The target is the N-terminal domain-containing protein of a type I restriction enzyme R subunit from Halococcus thailandensis, possibly a single domain of it. The site spans an exposed strand, neighboring helices and a hydrophobic surface bordered by charged residues. The binder is a nanobody, numbered sequentially along its chain. No experimental measurements are used, and all structures and binding effects are computational predictions.

Target sequence: MNEKNVEFKIIQPLIEILGWDLYMDVESEYTVQVGSKRYRVDYALSVGEAPDIFVEAKSSSSNLNGEYQDQLTSYMHQTGTDWGLLTNGNRFQILKLNVESKLADNSVLAEFFIGDIEQEHLSLANSSD

Starting nanobody: QVQLQESGGGLVQAGGSLRLSCAASGSISSFNIMGWYRQAPGKQRELLASIFSDGTRSYADSVKDRFTISRDNAKNTVYLQINSLKPEDTAVYYCNSLQFSRGGLPSDYWGQGTQVTVSS

Co-folded model of the target and the binder:
Amino acid sequence: MNEKNVEFKIIQPLIEILGWDLYMDVESEYTVQVGSKRYRVDYALSVGEAPDIFVEAKSSSSNLNGEYQDQLTSYMHQTGTDWGLLTNGNRFQILKLNVESKLADNSVLAEFFIGDIEQEHLSLANSSD
Amino acid sequence: QVQLQESGGGLVQAGGSLRLSCAASGSISSFNIMGWYRQAPGKQRELLASIFSDGTRSYADSVKDRFTISRDNAKNTVYLQINSLKPEDTAVYYCNSLQFSRGGLPSDYWGQGTQVTVSS
């Protein structure tokens, strides 16, 4: 599945299932300045005026390696965005920027695969709550 | 708002087993993901396993065949069974909880950690 299909078939429904309005709460192709270069994050979710969550999709053939994690983390740092979701449609990584006083600086807080998600999870996410 | 307390660590000989516990208290959301991590001195924190509020589990490849995560929702407690322990499993083991609400930001909570030491 290419990156666009991961965005449309998996990520956008997930965002809506979690209760975010794709039109009102989500900006696609959000621009981030990192040094002298300008980058785009696939989605930025906001409760207020500034982004709170970045979502980055890769093709289903991509490994979600440290380079992609570092790239998304750098976008988060530049904008003060605390949360990130990195996915290739099969593997999902939840990232958090917080520097914890007693814990290492690994940003990944959780990792799961679409095959690990039971149909019941998807059903609960589709419910009104 | 959520407090996590790990227990069950200790000194164990290689080849042995331990069961770590993480008791959660406070305002626990109906949709949450709890996980186990470890950190050895001088190393980055490593995600080991995650368990969803409905019992769905996910494991890091490095531990799939030796570690088992489970939860008891009545006690708000998550367990990590660690078998066939090796000296390289020596680390502080941490529990984490990701709490979700609709249309809101996630919240993450951490325990203080429990030491696991594996002697050869």
């Amino acid at each position: 599945m290419n990156e666009k299909n991961v965005e449309f078939k998996i990520i956008q429904p997930l965002i809506e299932i979690l209760g975010w309005d794709l039109y009102m709460d989500v900006e696609s192709e959000y621009t981030v300045q990192v040094g002298s270069k300008r980058y785009r994050v696939d989605y930025a979710l906001s409760v207020g005026e500034a982004p709170d969550i970045f979502v980055e999709a890769k093709s289903s053939s991509s490994n979600l390696n440290g380079e992609y994690q570092d790239q998304l983390t750098s976008y988060m740092h530049q904008t003060g965005t605390d949360w990130g979701l990195l996915t290739n449609g099969n593997r999902f990584q939840i990232l958090k920027l917080n520097v914890e006083s007693k814990l290492a600086d690994n940003s990944v807080l959780a990792e799961f695969f679409i095959g690990d998600i039971e149909q019941e999870h998807l059903s609960l996410a589709n419910s009104s709550d | 708002q959520v407090q996590l307390q790990e227990s069950g660590g200790g000194l164990v000989q290689a080849g042995g087993s331990l069961r770590l516990s993480c008791a959660a208290s406070g305002s626990i959301s109906s949709f949450n993901i709890m996980g186990w991590y470890r950190q050895a001195p001088g190393k980055q924190r490593e995600l080991l396993a995650s368990i969803f509020s409905d019992g769905t589990r996910s494991y890091a490849d490095s531990v799939k065949d030796r570690f088992t995560i489970s939860r008891d929702n009545a006690k708000n407690t998550v367990y990590l069974q660690i078998n066939s322990l090796k000296p390289e499993d020596t680390a502080v083991y941490y529990c984490n909880s990701l709490q979700f609400s609709r249309g809101g930001l996630p919240s993450d909570y951490w325990g203080q950690g429990t030491q696991v030491t594996v002697s050869s």

Edits always refer to the nanobody. Each design is compared with the parent sequence, the best one up to that point.

In the presence of Phe52Gly in CDR2, predicted binding appears enhanced. Phe52 packs on target Phe112, whereas glycine only grazes target Asp116. The nanobody shifts, so that its Phe31 takes over Phe112 and its Ser30 hydrogen-bonds to target Glu120. Removing the ring probably lets CDR1 settle closer. This design becomes the parent sequence.

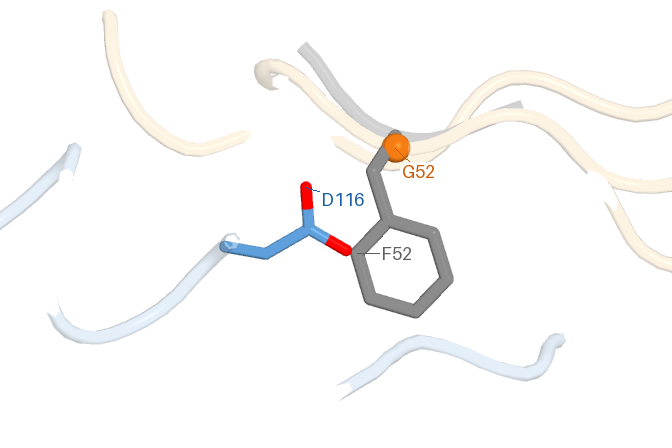
Phe52Gly near target Asp116, with the old binder laid onto the new pose (old side chain gray, new orange, target residues blue). Each close-up shows one of several predicted models, with close polar atoms joined by dashes; the text goes by what most predictions agree on, which may be fewer bonds.

When Ser50Thr in CDR2 and Phe100Leu in CDR3 are modeled together, the complex is stabilized. Thr50 hydrogen-bonds to the backbone of target Glu111, which serine scarcely reaches. Leu100 keeps target Ile94 and exchanges Leu18 for Phe112, suggesting a good fit between these nonpolar side chains. Neither edit can be credited alone, and both are carried forward.

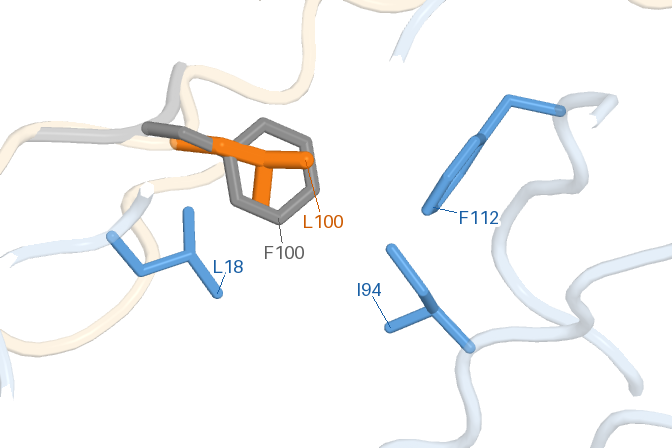
Phe100Leu with target Leu18, Ile94 and Phe112.

Following Gly52Ile and the CDR3 edit Asp108Glu, predicted binding is essentially unaltered. Ile52 packs on target Phe112, but the pose shifts and nanobody Phe31 loses that contact. Glu108 preserves the salt bridge to target Lys96 and reaches Glu100, where a backbone hydrogen bond comes with a nearby like charge. Gains and losses seem to cancel, and the parent sequence stands.

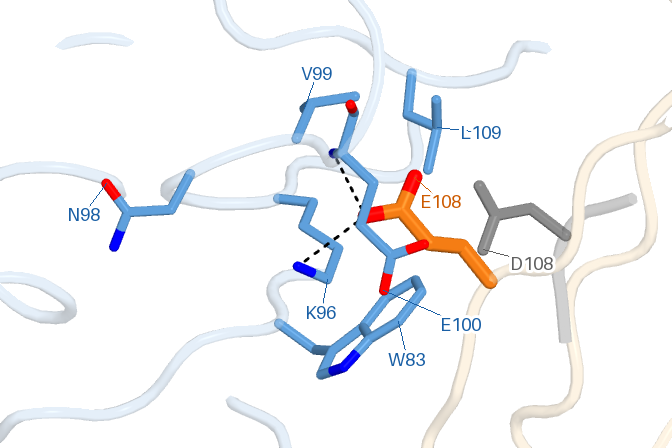
Asp108Glu with target Trp83, Lys96, Val99, Glu100 and Leu109.

In the presence of Gly52Leu and Asp54Trp in CDR2, predicted binding appears unaffected. Leu52 packs on target Phe112 and Ile114, while nanobody Phe31 again leaves Phe112. Trp54 trades the hydrogen bonds to target Asp116 for packing on Ile114. It also removes a like-charge pairing, which may offset that loss. Neither edit is retained.

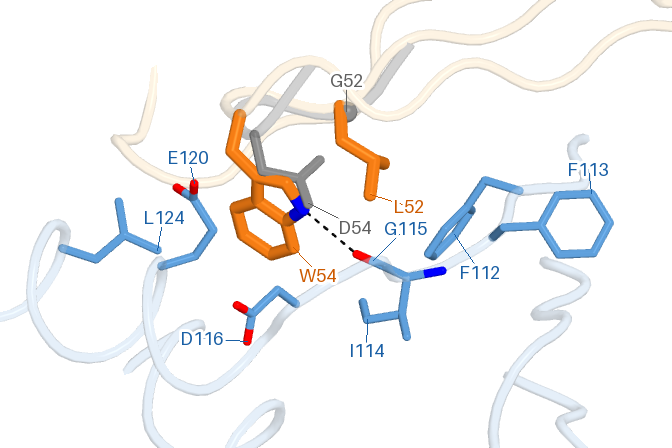
Asp54Trp and Gly52Leu near target Phe112, Ile114 and Asp116, with the old binder laid onto the new pose.

When Ser30Leu in CDR1 and Arg102Lys in CDR3 are modeled, the complex is strongly destabilized. Leucine cannot reproduce the serine's hydrogen bond to target Glu120. Lysine keeps the positive charge but loses arginine's hydrogen bond to the target Ile17 backbone and its packing on Leu18 and Leu124. Nanobody Phe31 also loses target Leu14 and Leu18, suggesting a general loosening along this helix.

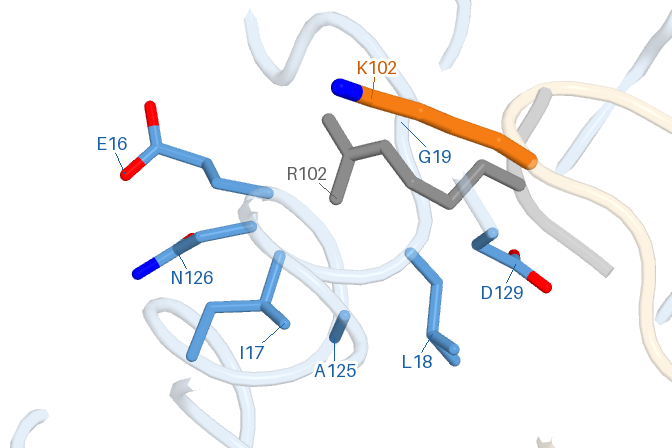
Arg102Lys near target Ile17, Leu18, Gly19 and Asp129.

Following Ser58Asn in CDR2, predicted binding is greatly reduced. Ser58 hydrogen-bonds to target Glu111 and packs on it and Phe113, whereas asparagine keeps only Phe113. The bond from nanobody Thr50 to the Glu111 backbone also disappears. The amide seems a poor substitute for the small hydroxyl beside this strand.

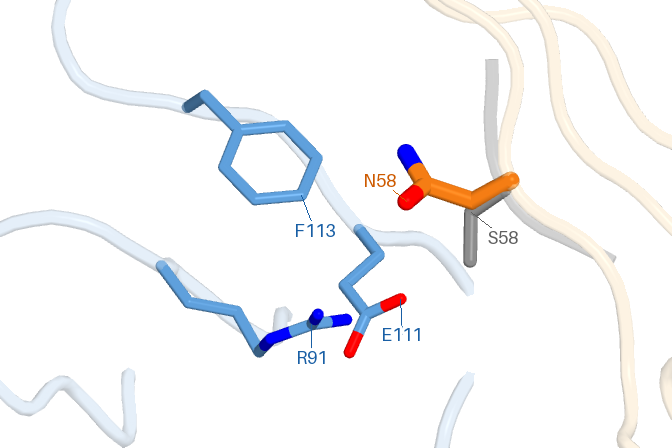
Ser58Asn with target Arg91, Glu111 and Phe113.

In the presence of Arg102Glu, Leu105Ile and Asp108Asn in CDR3, predicted binding appears sharply diminished, and no reliable pose emerges. In the parent sequence, Arg102 bonds to the target Ile17 backbone, Leu105 packs on target Trp20, Asp52 and Ile53, and Asp108 pairs with target Lys96. The edits reverse one charge, reshape a packing side chain and remove another charge. Any of these could be responsible.

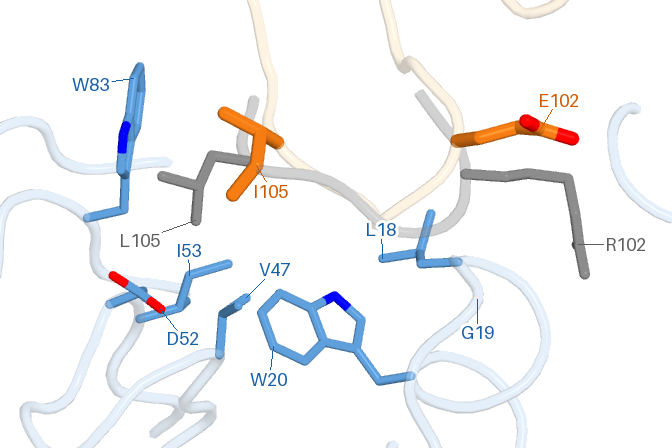
Leu105Ile and Arg102Glu with target Leu18, Trp20, Asp52 and Ile53.

When Gly52Ile is modeled alone, the complex is about as stable as before. Isoleucine gains target Phe112, while the shifted pose costs nanobody Phe31 that contact and Ser30 its bond to target Glu120. Positions 52 and 31 thus seem to compete for one surface. The similar earlier result suggests that Asp108Glu had little effect there. Glycine stays.

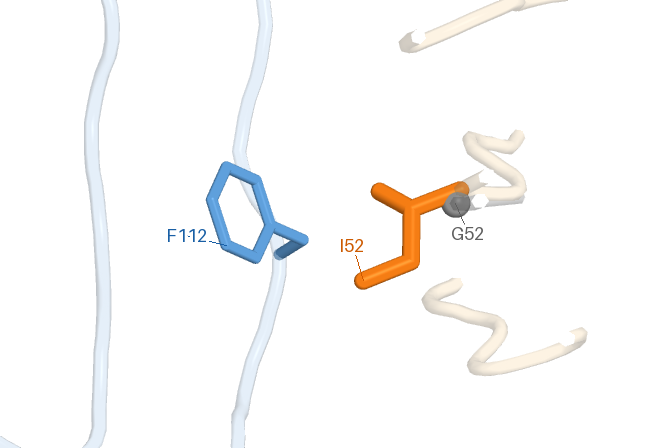
Gly52Ile beside target Phe112, with the old binder laid onto the new pose.

Following Pro106Ala in CDR3, predicted binding is greatly reduced, and the nanobody cannot be placed with confidence. Pro106 packs on target Ile53 and Trp83. Alanine offers less nonpolar surface and a freer backbone, so proline may both fill this spot and hold the loop in shape.

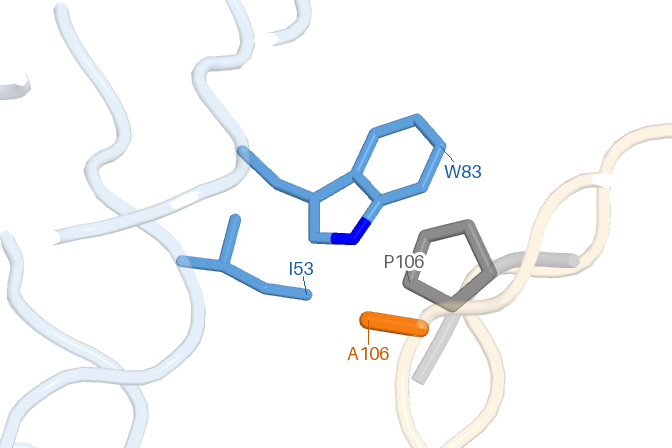
Pro106Ala with target Ile53 and Trp83.

In the presence of Ser53Asn in CDR2 and Gly103Ser in CDR3, predicted binding appears diminished. Ser53 hydrogen-bonds to target Asp116 through both backbone and side chain, and Gly103 forms a backbone bond with target Leu18. Neither replacement keeps a steady contact. Both close approaches may favor the smaller residue, although the two effects are not separated.

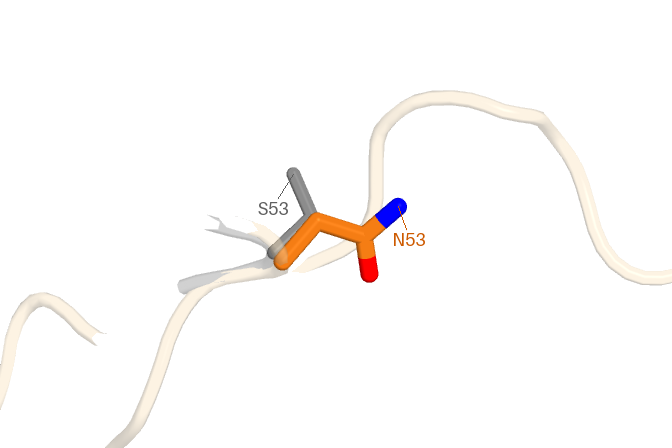
Ser53Asn, with the old binder laid onto the new pose and no target residue near enough to draw.

When Ser30His and Leu100Asp are modeled, the complex is strongly destabilized and has no dependable pose. The edits remove the hydroxyl that bonds to target Glu120 and the leucine that lies on target Ile94 and Phe112. Burying a carboxylate against those nonpolar residues is a likely penalty, though histidine may contribute.

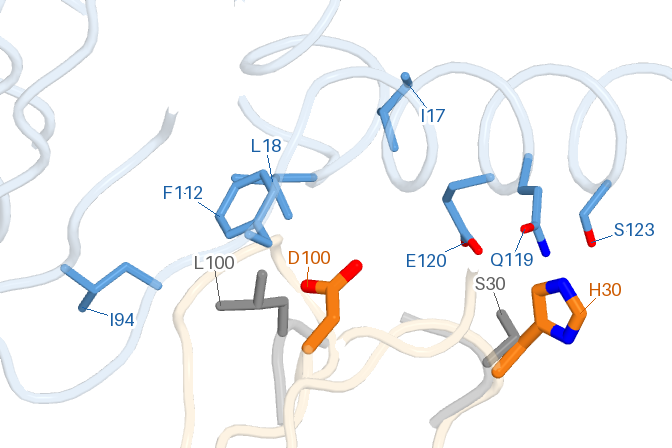
Leu100Asp and Ser30His laid onto the earlier design's pose, near target Ile94, Phe112 and Glu120.

Following Gly103Tyr and Asp108Leu, predicted binding is greatly reduced, again without a trustworthy pose. Tyrosine adds a large ring where glycine's backbone meets target Leu18. Leucine might pack on target Trp83 and Leu109 as aspartate does, but it cannot form the salt bridge with Lys96. Crowding, loss of the charge pair, or both could explain the result.

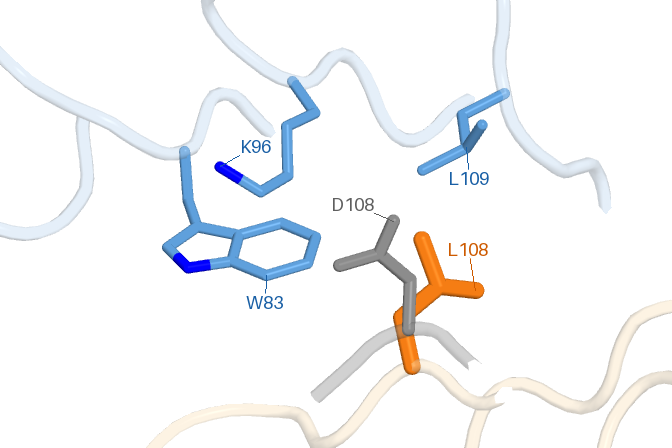
Asp108Leu with target Trp83, Lys96 and Leu109.

In the presence of Ser58Tyr and Leu100Tyr, predicted binding appears markedly diminished. Tyr58 keeps the serine's contacts with target Glu111 and Phe113, so its own contacts do not explain the drop. Tyr100 leaves target Ile94 and Phe112 and hydrogen-bonds to Trp20 and the Leu18 backbone. Nanobody Phe31 loses target Leu14 and Leu18, suggesting that the new polar bonds do not repay the lost packing.

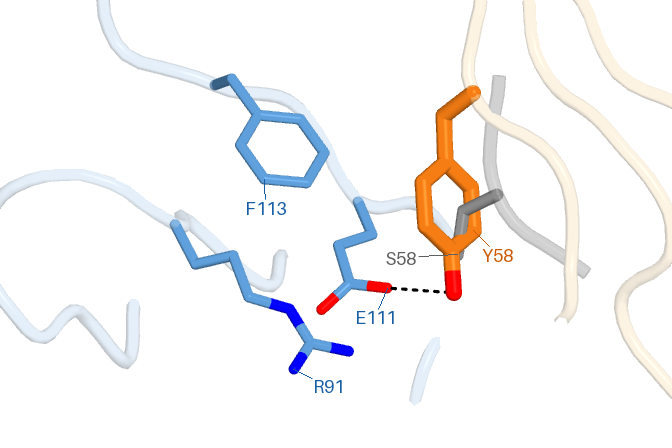
Ser58Tyr with target Arg91, Glu111 and Phe113.

When Ile33Pro in CDR1, Thr56Ile in CDR2 and Leu100Phe are modeled, the complex is destabilized. Pro33 keeps target Phe112 but loses Ala110, and Ile56 packs on target Phe113 as threonine does. Phe100 returns from target Phe112 to Leu18, which nanobody Phe31 loses. As with tyrosine, a ring at position 100 may displace Phe31, but the proline could also be at fault.

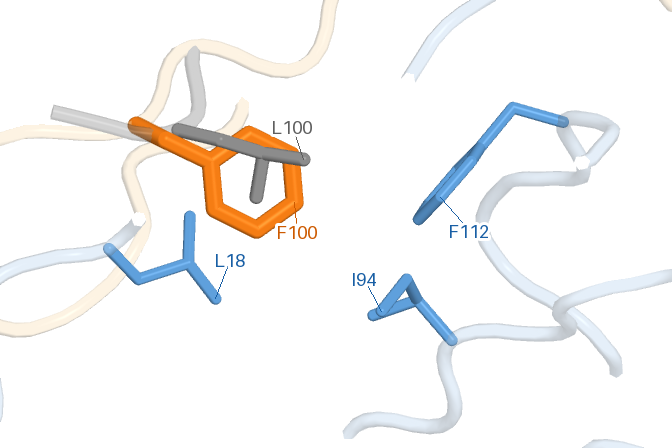
Leu100Phe with target Leu18, Ile94 and Phe112.

Following Asp54Ser, the CDR3 edit Gly104Arg and Asp108Glu, predicted binding is enhanced. Ser54 hydrogen-bonds to target Asp116 without the like-charge repulsion and packs on Gln119. Gly104 makes only glancing contact, whereas Arg104 packs on target Gly19 and Trp20, forms a salt bridge with Asp25, and takes over the Leu18 backbone bond from nanobody Gly103. Glu108 keeps the salt bridge to target Lys96 but loses aspartate's packing. Better charge matching is a plausible cause, though no edit is isolated. All three are carried forward.

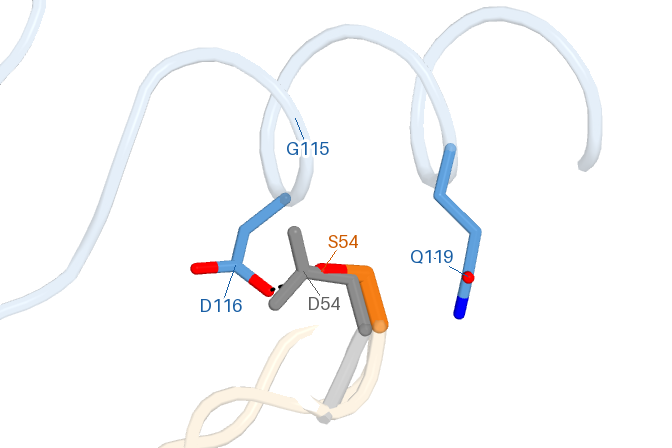
Asp54Ser with target Gly115, Asp116 and Gln119.

The best design overall combines Ser50Thr, Phe52Gly, Asp54Ser, Phe100Leu, Gly104Arg and Asp108Glu. It has a confidently modeled interface and is predicted to bind far better than the starting nanobody.

Final sequence: QVQLQESGGGLVQAGGSLRLSCAASGSISSFNIMGWYRQAPGKQRELLATIGSSGTRSYADSVKDRFTISRDNAKNTVYLQINSLKPEDTAVYYCNSLQLSRGRLPSEYWGQGTQVTVSS

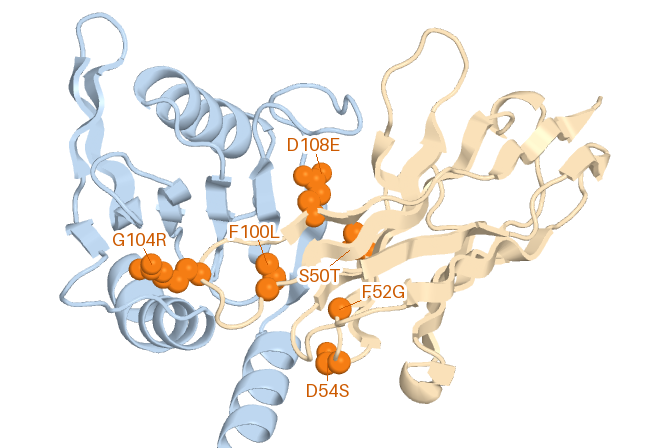
The whole final complex, with the target pale blue, the binder pale orange and side chains that differ from the start as orange spheres.

The predictions favor a binder that covers the target's hydrophobic surface with well-fitted nonpolar side chains. Nanobody Phe31 lies on target Leu14, Leu18 and Phe112, Leu98 and Leu100 share target Ile94, and Leu105 and Pro106 cover target Trp20, Ile53 and Trp83. Small hydroxyl side chains suit the polar margins, with Thr50 and Ser58 at target Glu111, Ser53 and Ser54 at Asp116, and Ser30 at Glu120. The favored charges are complementary, namely arginine at nanobody position 104 for target Asp25 and either acid at 108 for target Lys96.

At nanobody position 52, glycine and isoleucine fare similarly, and phenylalanine is less favored than glycine. The clearest edits to avoid are Ser58Asn and Pro106Ala. Evidence from combined edits also argues against aromatic or acidic residues at 100, a neutral residue at 108, and replacing Ser30, Arg102 or Gly103.